Student: The target is a bacterial YgiT-type zinc finger protein: MTREYSACYFCGGEVKEQRLAREIWWQGTLHLIEGVPVGVCQQCGQKVILPEVAKVIDKMLVGEVSPDHFVQVPAYQFRDVEPVS

The starting minibinder is: SRLKRELPRALRLAQRKYGYLQSVTPDLIVFQFNRQSNAELFQRAMAPVGGIEVGPISLIIDLAAARRRSRRAHRRALRKIIRILRRLIALN

A model of the two together, with the target as the first chain:
């Protein structure tokens, strides 16, 4: 079903839906949710997640839906690095 | 208007401590909490604001009915939300 979006709250531009990944921290754990229907303002880029989408995300984060897969994320400690020559 | 500037500012400050602002429209606020204790704190604080729907992790504030009723009702709801947010941000 097509979702309807109001004009952008910040700039008044047109909002169109895209499927985007969202990275969400919940209870100290990072979650990746792929293919989230997100309204994106065509003028300023502001993003909108409608309530029905947010409710689905809630179910995923509380564990009502099992993860489809896990991803590995490289982790670094900040430090200066020498340029490659 | 002043409310157009004050609400985003208050919500950005709340993000520093409590979670993520997912969306703001003229009649809708969705905020995703980073911890359950913060969700419970907001659930209690926002209870006086009509149109609140709280999932296990997120706060959904729907102002469409107030907005359809009048600009005054909509602005009054926004001011109440901003007041509550400022109080929550000031905790500590």
């Amino acid at each position: 079903m097509t979702r309807e979006y109001s004009a952008c709250y910040f700039c008044g531009g047109e909002v169109k839906e895209q499927r985007l990944a969202r990275e969400i921290w919940w209870q100290g754990t990072l979650h990746l949710i792929e293919g989230v229907p997100v309204g994106v303002c065509q003028q300023c880029g502001q993003k909108v997640i409608l309530p029905e989408v947010a409710k689905v995300i809630d179910k995923m984060l509380v564990g009502e839906v099992s993860p489809d897969h896990f991803v590995q994320v490289p982790a670094y400690q900040f430090r200066d690095v020498e340029p490659v020559s | 208007s002043r409310l157009k500037r004050e609400l985003p500012r208050a919500l950005r400050l709340a993000q520093r401590k409590y979670g993520y602002l997912q969306s703001v429209t003229p009649d809708l606020i969705v905020f995703q909490f980073n911890r359950q204790s913060n969700a419970e704190l907001f659930q209690r604080a926002m209870a006086p604001v009509g149109g609140i729907e709280v999932g296990p992790i997120s706060l959904i504030i729907d102002l469409a009915a107030a907005r359809r009723r009048s600009r005054r009702a909509h602005r009054r709801a926004l001011r109440k939300i901003i007041r509550i947010l400022r109080r929550l941000i000031a905790l500590n």

Every structure here is computed rather than measured, and each verdict on binding is a prediction from a modeled interface.

Does Q32Y make the binder less effective at binding the target?

Tutor: No, it is predicted to be far more effective. Q32, on the binder's second strand, touches the target's I24. Tyrosine keeps that contact and reaches I49, A54 and I57, so its ring plausibly covers this hydrophobic patch better. The pose also shifts, bringing binder L11 against target F10 and binder Q15 into a hydrogen bond with target Q46, while a few other contacts lapse. This variant becomes the current lead.

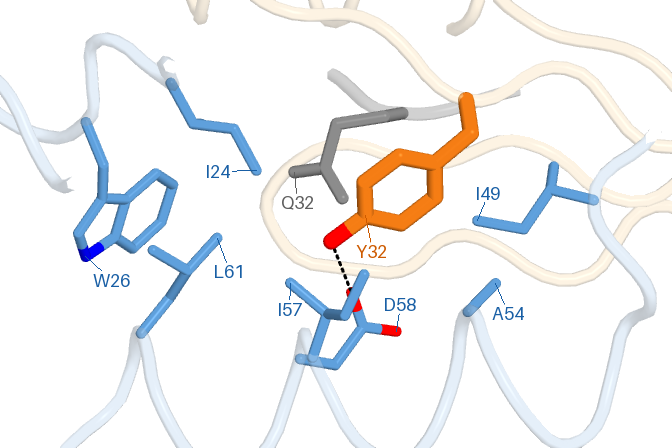
Q32Y near target I24, I49, A54 and I57, with the old side chain gray, the new one orange and target residues blue. Here and below, any dashes link polar atoms that lie close in one sampled model; only those that persist from model to model count as bonds in the text.

Student: Which way does L21D+Q36T shift affinity?

Tutor: Sharply downward, by prediction. L21, on the first strand, lies against the target's R22, V38, K47 and I49. Aspartate forms a salt bridge with R22 but loses V38. In the second helix, T36 keeps the backbone hydrogen bonds but gives up glutamine's packing against target W26 and Q27. Lost packing may outweigh the new charge pair, though either change could be responsible.

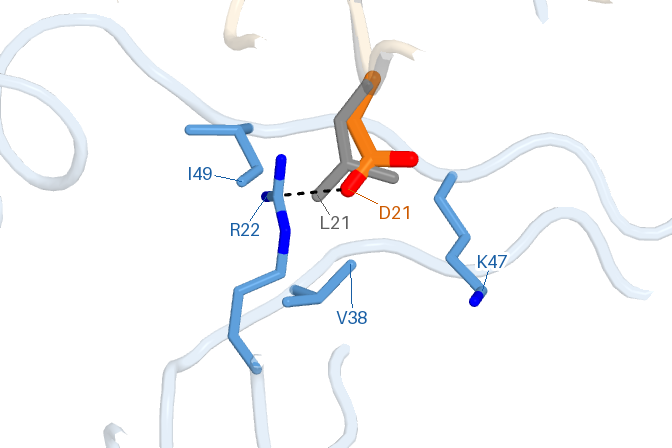
L21D among target R22, V38, K47 and I49.

Student: Evaluate the effect of S58N on affinity.

Tutor: Computed affinity decreases. Serine and asparagine both hydrogen-bond to target D58 from the binder's fourth strand, so the contacts don't explain the drop.

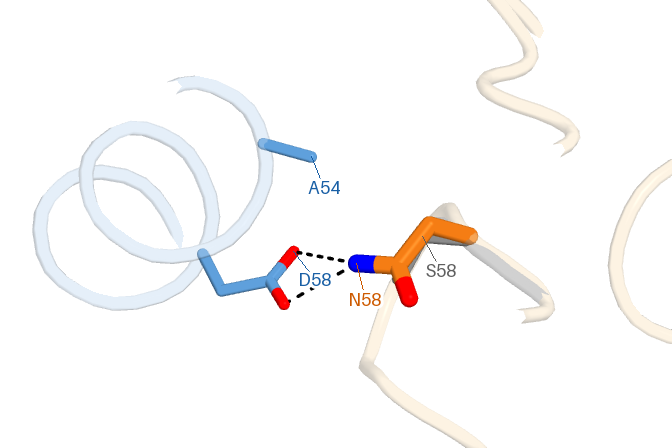
S58N beside target A54 and D58.

Student: Is binding diminished in the P8Y+N34Y variant?

Tutor: Yes, greatly, according to the model. In the current lead, P8 in the first helix rests on target Y9 and F10, and the loop residue N34 makes a backbone hydrogen bond with target W25. With both tyrosines, the binder has no reliable placement, so I can't describe new contacts or divide the blame.

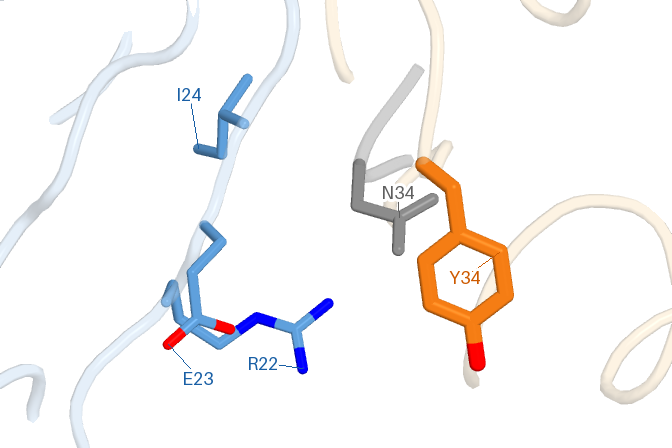
N34Y near target R22, E23 and I24, with the variant laid onto the earlier design's pose.

Student: And N34Y alone: good idea or bad idea for binding?

Tutor: Bad idea; predicted binding drops. Tyrosine leans on target R22, but the backbone bond to W25 disappears. The bulky ring may pull the loop out of alignment. The loss is smaller than with the pair, suggesting that P8Y adds harm of its own.

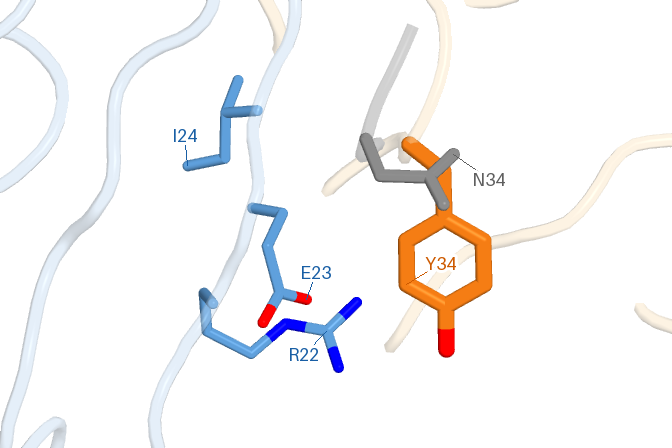
N34Y beside target R22, E23 and I24.

Student: How would you describe the impact of S58R on binding?

Tutor: Negligible, the prediction says. Arginine replaces serine's hydrogen bond to target D58 with a salt bridge and lies along A54 and K55. Meanwhile binder P56 loses touch with target V62, so gains and losses may cancel. The current lead keeps its serine.

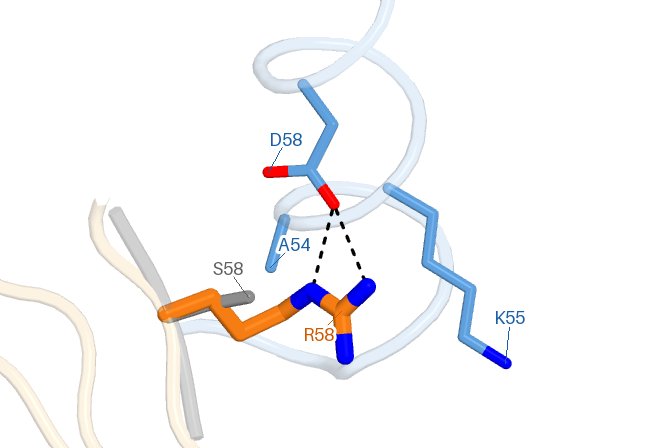
S58R near target A54, K55 and D58.

Student: Does Q15T make the binder less effective?

Tutor: Yes, less effective in the model. Q15 reaches from the first helix to hydrogen-bond with target Q46. Threonine hardly grazes that residue, probably because it is too short. The bond from binder S58 to target D58 also goes.

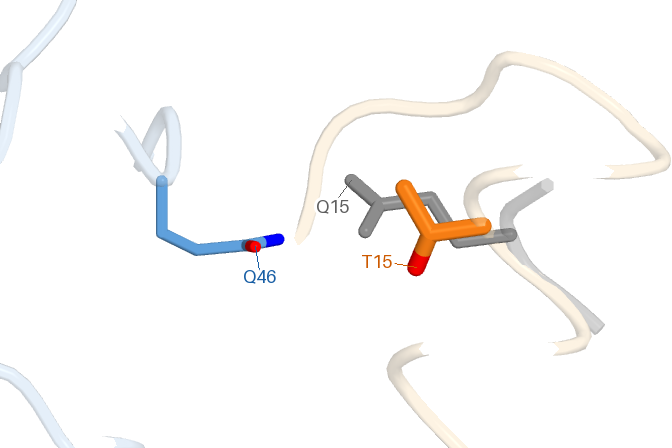
Q15T opposite target Q46.

Student: Predict the direction in which R35P moves affinity.

Tutor: Affinity likely drops steeply. R35 sits in a loop against target W25, and the proline variant finds no convincing pose. Proline removes the long side chain and restricts the backbone, which could disturb neighboring N34 and Q36, both hydrogen-bonded to W25 through their backbones.

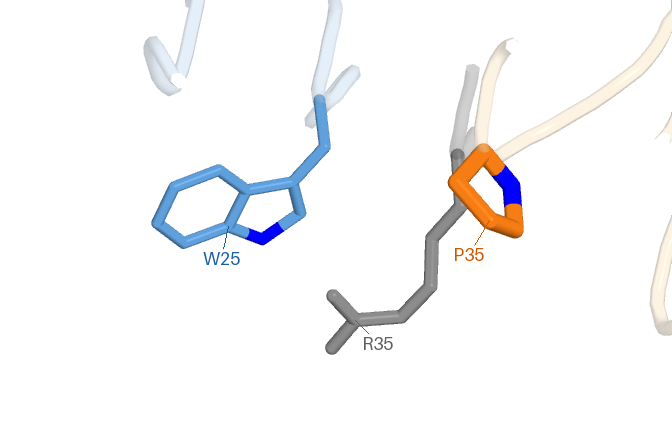
R35P beside target W25.

Student: What is the effect of Y32F on affinity?

Tutor: Predicted affinity decreases. Phenylalanine still meets the target's I24, A54 and I57, but no longer I49. The pose shifts, and despite some new contacts elsewhere, binder P8 leaves target Y9 and F10, and binder L11 leaves F10. Only a hydroxyl is removed, so that group may help seat the binder, although no hydrogen bond from it is evident.

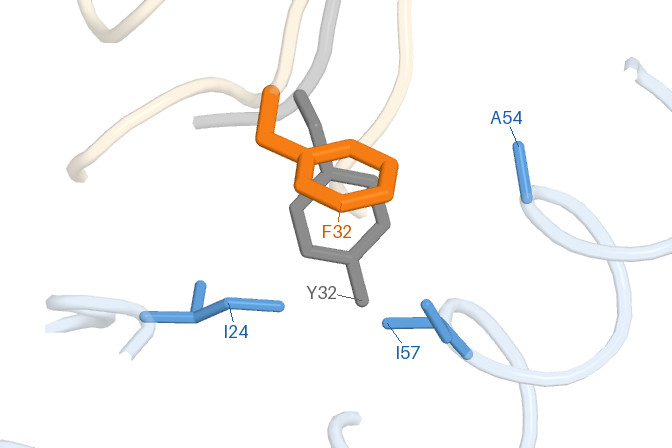
Y32F near target I24, A54 and I57, with the old binder laid onto the new pose.

Student: Is binding diminished with L7W?

Tutor: Yes, it is expected to be. L7, in the first helix, nestles against target Y9. Tryptophan keeps that contact and adds a hydrogen bond, but binder P8 loses its own contact with Y9. The larger ring may crowd out its neighbor.

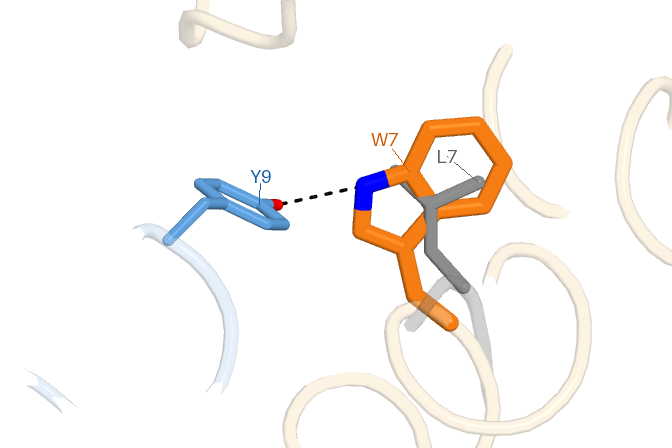
L7W against target Y9.

Student: V24A+V30R: good or bad for binding?

Tutor: Very bad, as modeled. V24 on the first strand touches target Y9, and V30 on the second touches target P51. The variant has no dependable pose. Shrinking one valine and putting a long, charged side chain in place of the other could each spoil nonpolar packing, but their effects can't be separated.

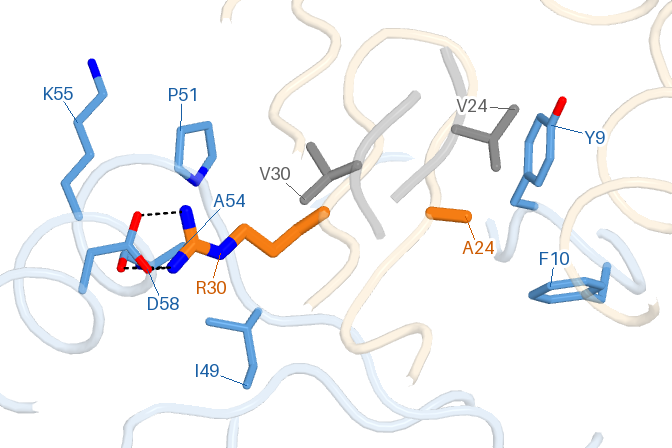
V24A and V30R, with target residues including Y9, F10, I49 and P51.

Student: How would you describe the impact of Y20F?

Tutor: Positive, most likely. At this position on the first strand, neither the current lead's tyrosine nor the phenylalanine holds a lasting contact with the target, so the effect seems indirect. Binder Q22 gains hydrogen bonds to target Q46 and the K47 backbone, and binder N34 gains one to target R22, while the S58 bond to target D58 is lost. Perhaps the strand settles differently without the hydroxyl. The current lead now carries Q32Y+Y20F.

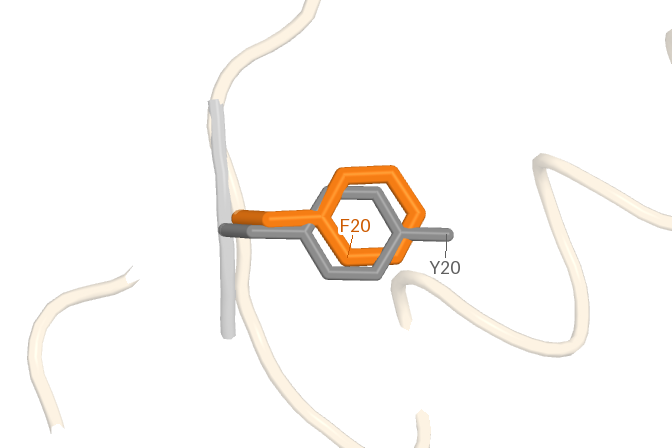
Y20F, with no target residue close enough to be drawn.

Student: Does L7D leave the binder less effective?

Tutor: Yes, the model expects weaker binding. Aspartate scarcely reaches target Y9, where leucine sits snugly. Binder L11 picks up a contact with Y9 and the S58 bond to target D58 returns, apparently without compensating. Together with L7W, this suggests that Y9 suits a medium-sized nonpolar partner here.

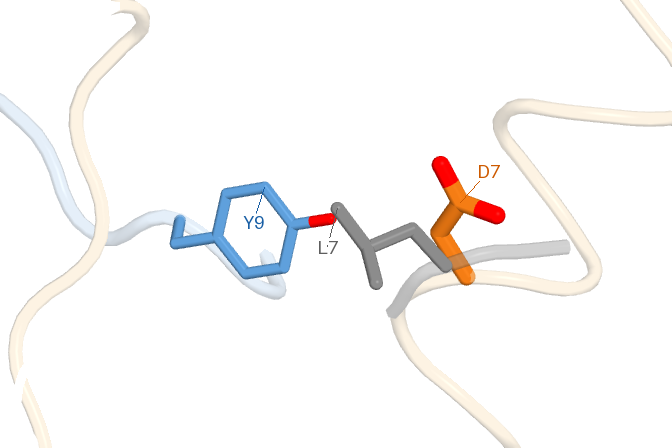
L7D beside target Y9.

Student: In which direction does G55R+P56W shift affinity?

Tutor: Affinity likely falls a long way. In this loop, G55 only brushes target D58, whereas arginine forms a salt bridge with it. Tryptophan meets the same target residues as proline: W26, D58 and V62. Some contacts appear nearby, but binder Q22 loses its bond to the target's K47 backbone and binder Y32 leaves target A54. Replacing glycine and proline together may reshape the loop, though neither can be singled out.

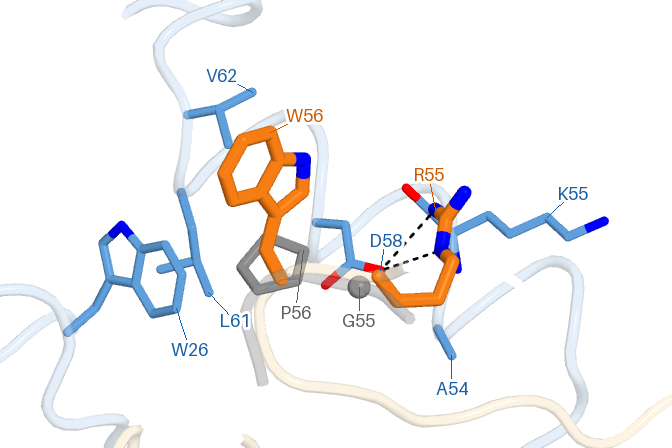
G55R and P56W near target W26, K55, D58 and V62.

Student: Evaluate P56H for affinity.

Tutor: Modeled affinity decreases. Histidine keeps proline's contacts with target W26, D58 and V62 and adds a hydrogen bond to D58 through its backbone. The contacts don't account for the loss; proline's rigidity may be what matters.

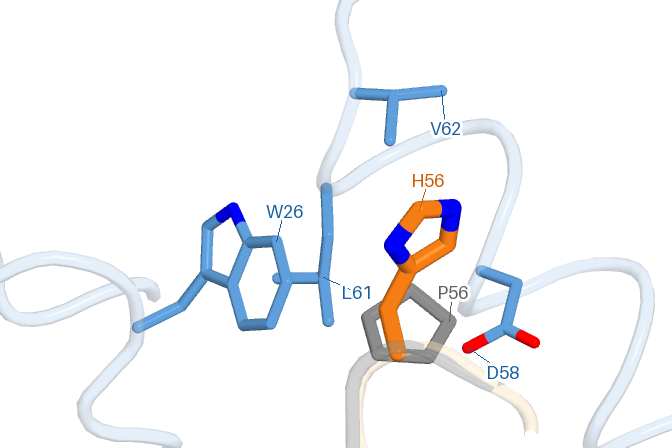
P56H among target W26, D58, L61 and V62.

Student: Is binding diminished in the L11D+P56L variant?

Tutor: Yes, the predicted loss is large. D11 still touches target F10 from the first helix, and L56 retains proline's partners. However, binder Q22 loses its contact with F10 and its hydrogen bonds to target Q46 and K47. A charge against an aromatic ring could be costly, as could a looser loop, and this pair doesn't tell them apart.

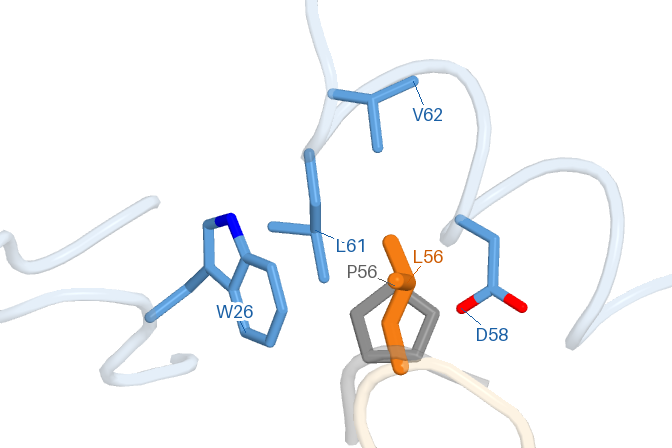
P56L among target W26, D58, L61 and V62.

Student: Y32Q+L91R: good idea or bad idea?

Tutor: Good idea; predicted affinity rises. Position 32 gives up the target's I24, A54 and I57, keeps I49, and hydrogen-bonds to target R22 through both side chain and backbone. Binder F33 also gains a backbone bond to R22, and binder I57 and S58 form bonds to target D58. Position 91, near the binder's end, has no persistent target contact as leucine or arginine.

The starting glutamine makes no such bonds to R22, so its value may depend on the surrounding sequence and pose. Still, the two changes come together, and neither earns the credit alone. Both are carried forward.

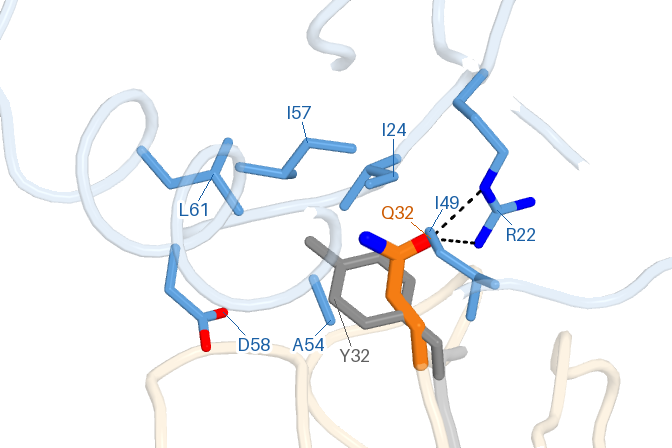
Y32Q near target R22, I24, I49, A54 and I57.

Student: Which design is best overall?

Tutor: That last variant, which is predicted to bind far better than the start and has a confidently modeled interface. With position 32 back to glutamine, it differs from the start only by Y20F+L91R, both at positions without steady target contact.

Its sequence is: SRLKRELPRALRLAQRKYGFLQSVTPDLIVFQFNRQSNAELFQRAMAPVGGIEVGPISLIIDLAAARRRSRRAHRRALRKIIRILRRLIARN

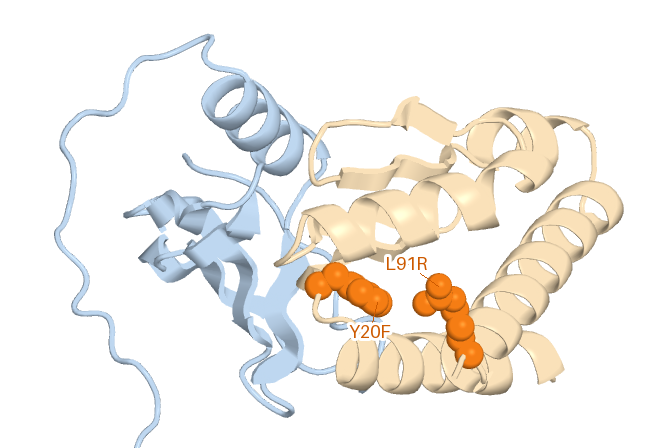
The whole final complex, target pale blue and binder pale orange, with side chains that differ from the start as orange spheres.

Student: So what does this target want from a binder?

Tutor: The predictions favor nonpolar cover for the target's Y9 and F10, supplied by binder L7, P8, L11 and V24, with leucine preferred to tryptophan or aspartate at 7. Binder L21 covers target V38 and I49, and V30 meets target P51, though changes to these two appear only in pairs.

They also favor polar side chains with enough reach: binder Q15 and Q22 for target Q46, and Q32 and N34 for target R22. Tyrosine at 32 offers another route, through the hydrophobic patch around target I24, and does better than phenylalanine. Behind the contacts, phenylalanine is preferred to tyrosine at 20.

Binder residues 34 to 36 should keep their fit against target W25, so avoid tyrosine at 34 and proline at 35. Keep proline at 56, facing target W26 and V62, and serine or arginine rather than asparagine at 58, facing target D58. Finally, be wary of trading packing or loop shape for an extra polar bond: no variant that adds a salt bridge improves predicted binding.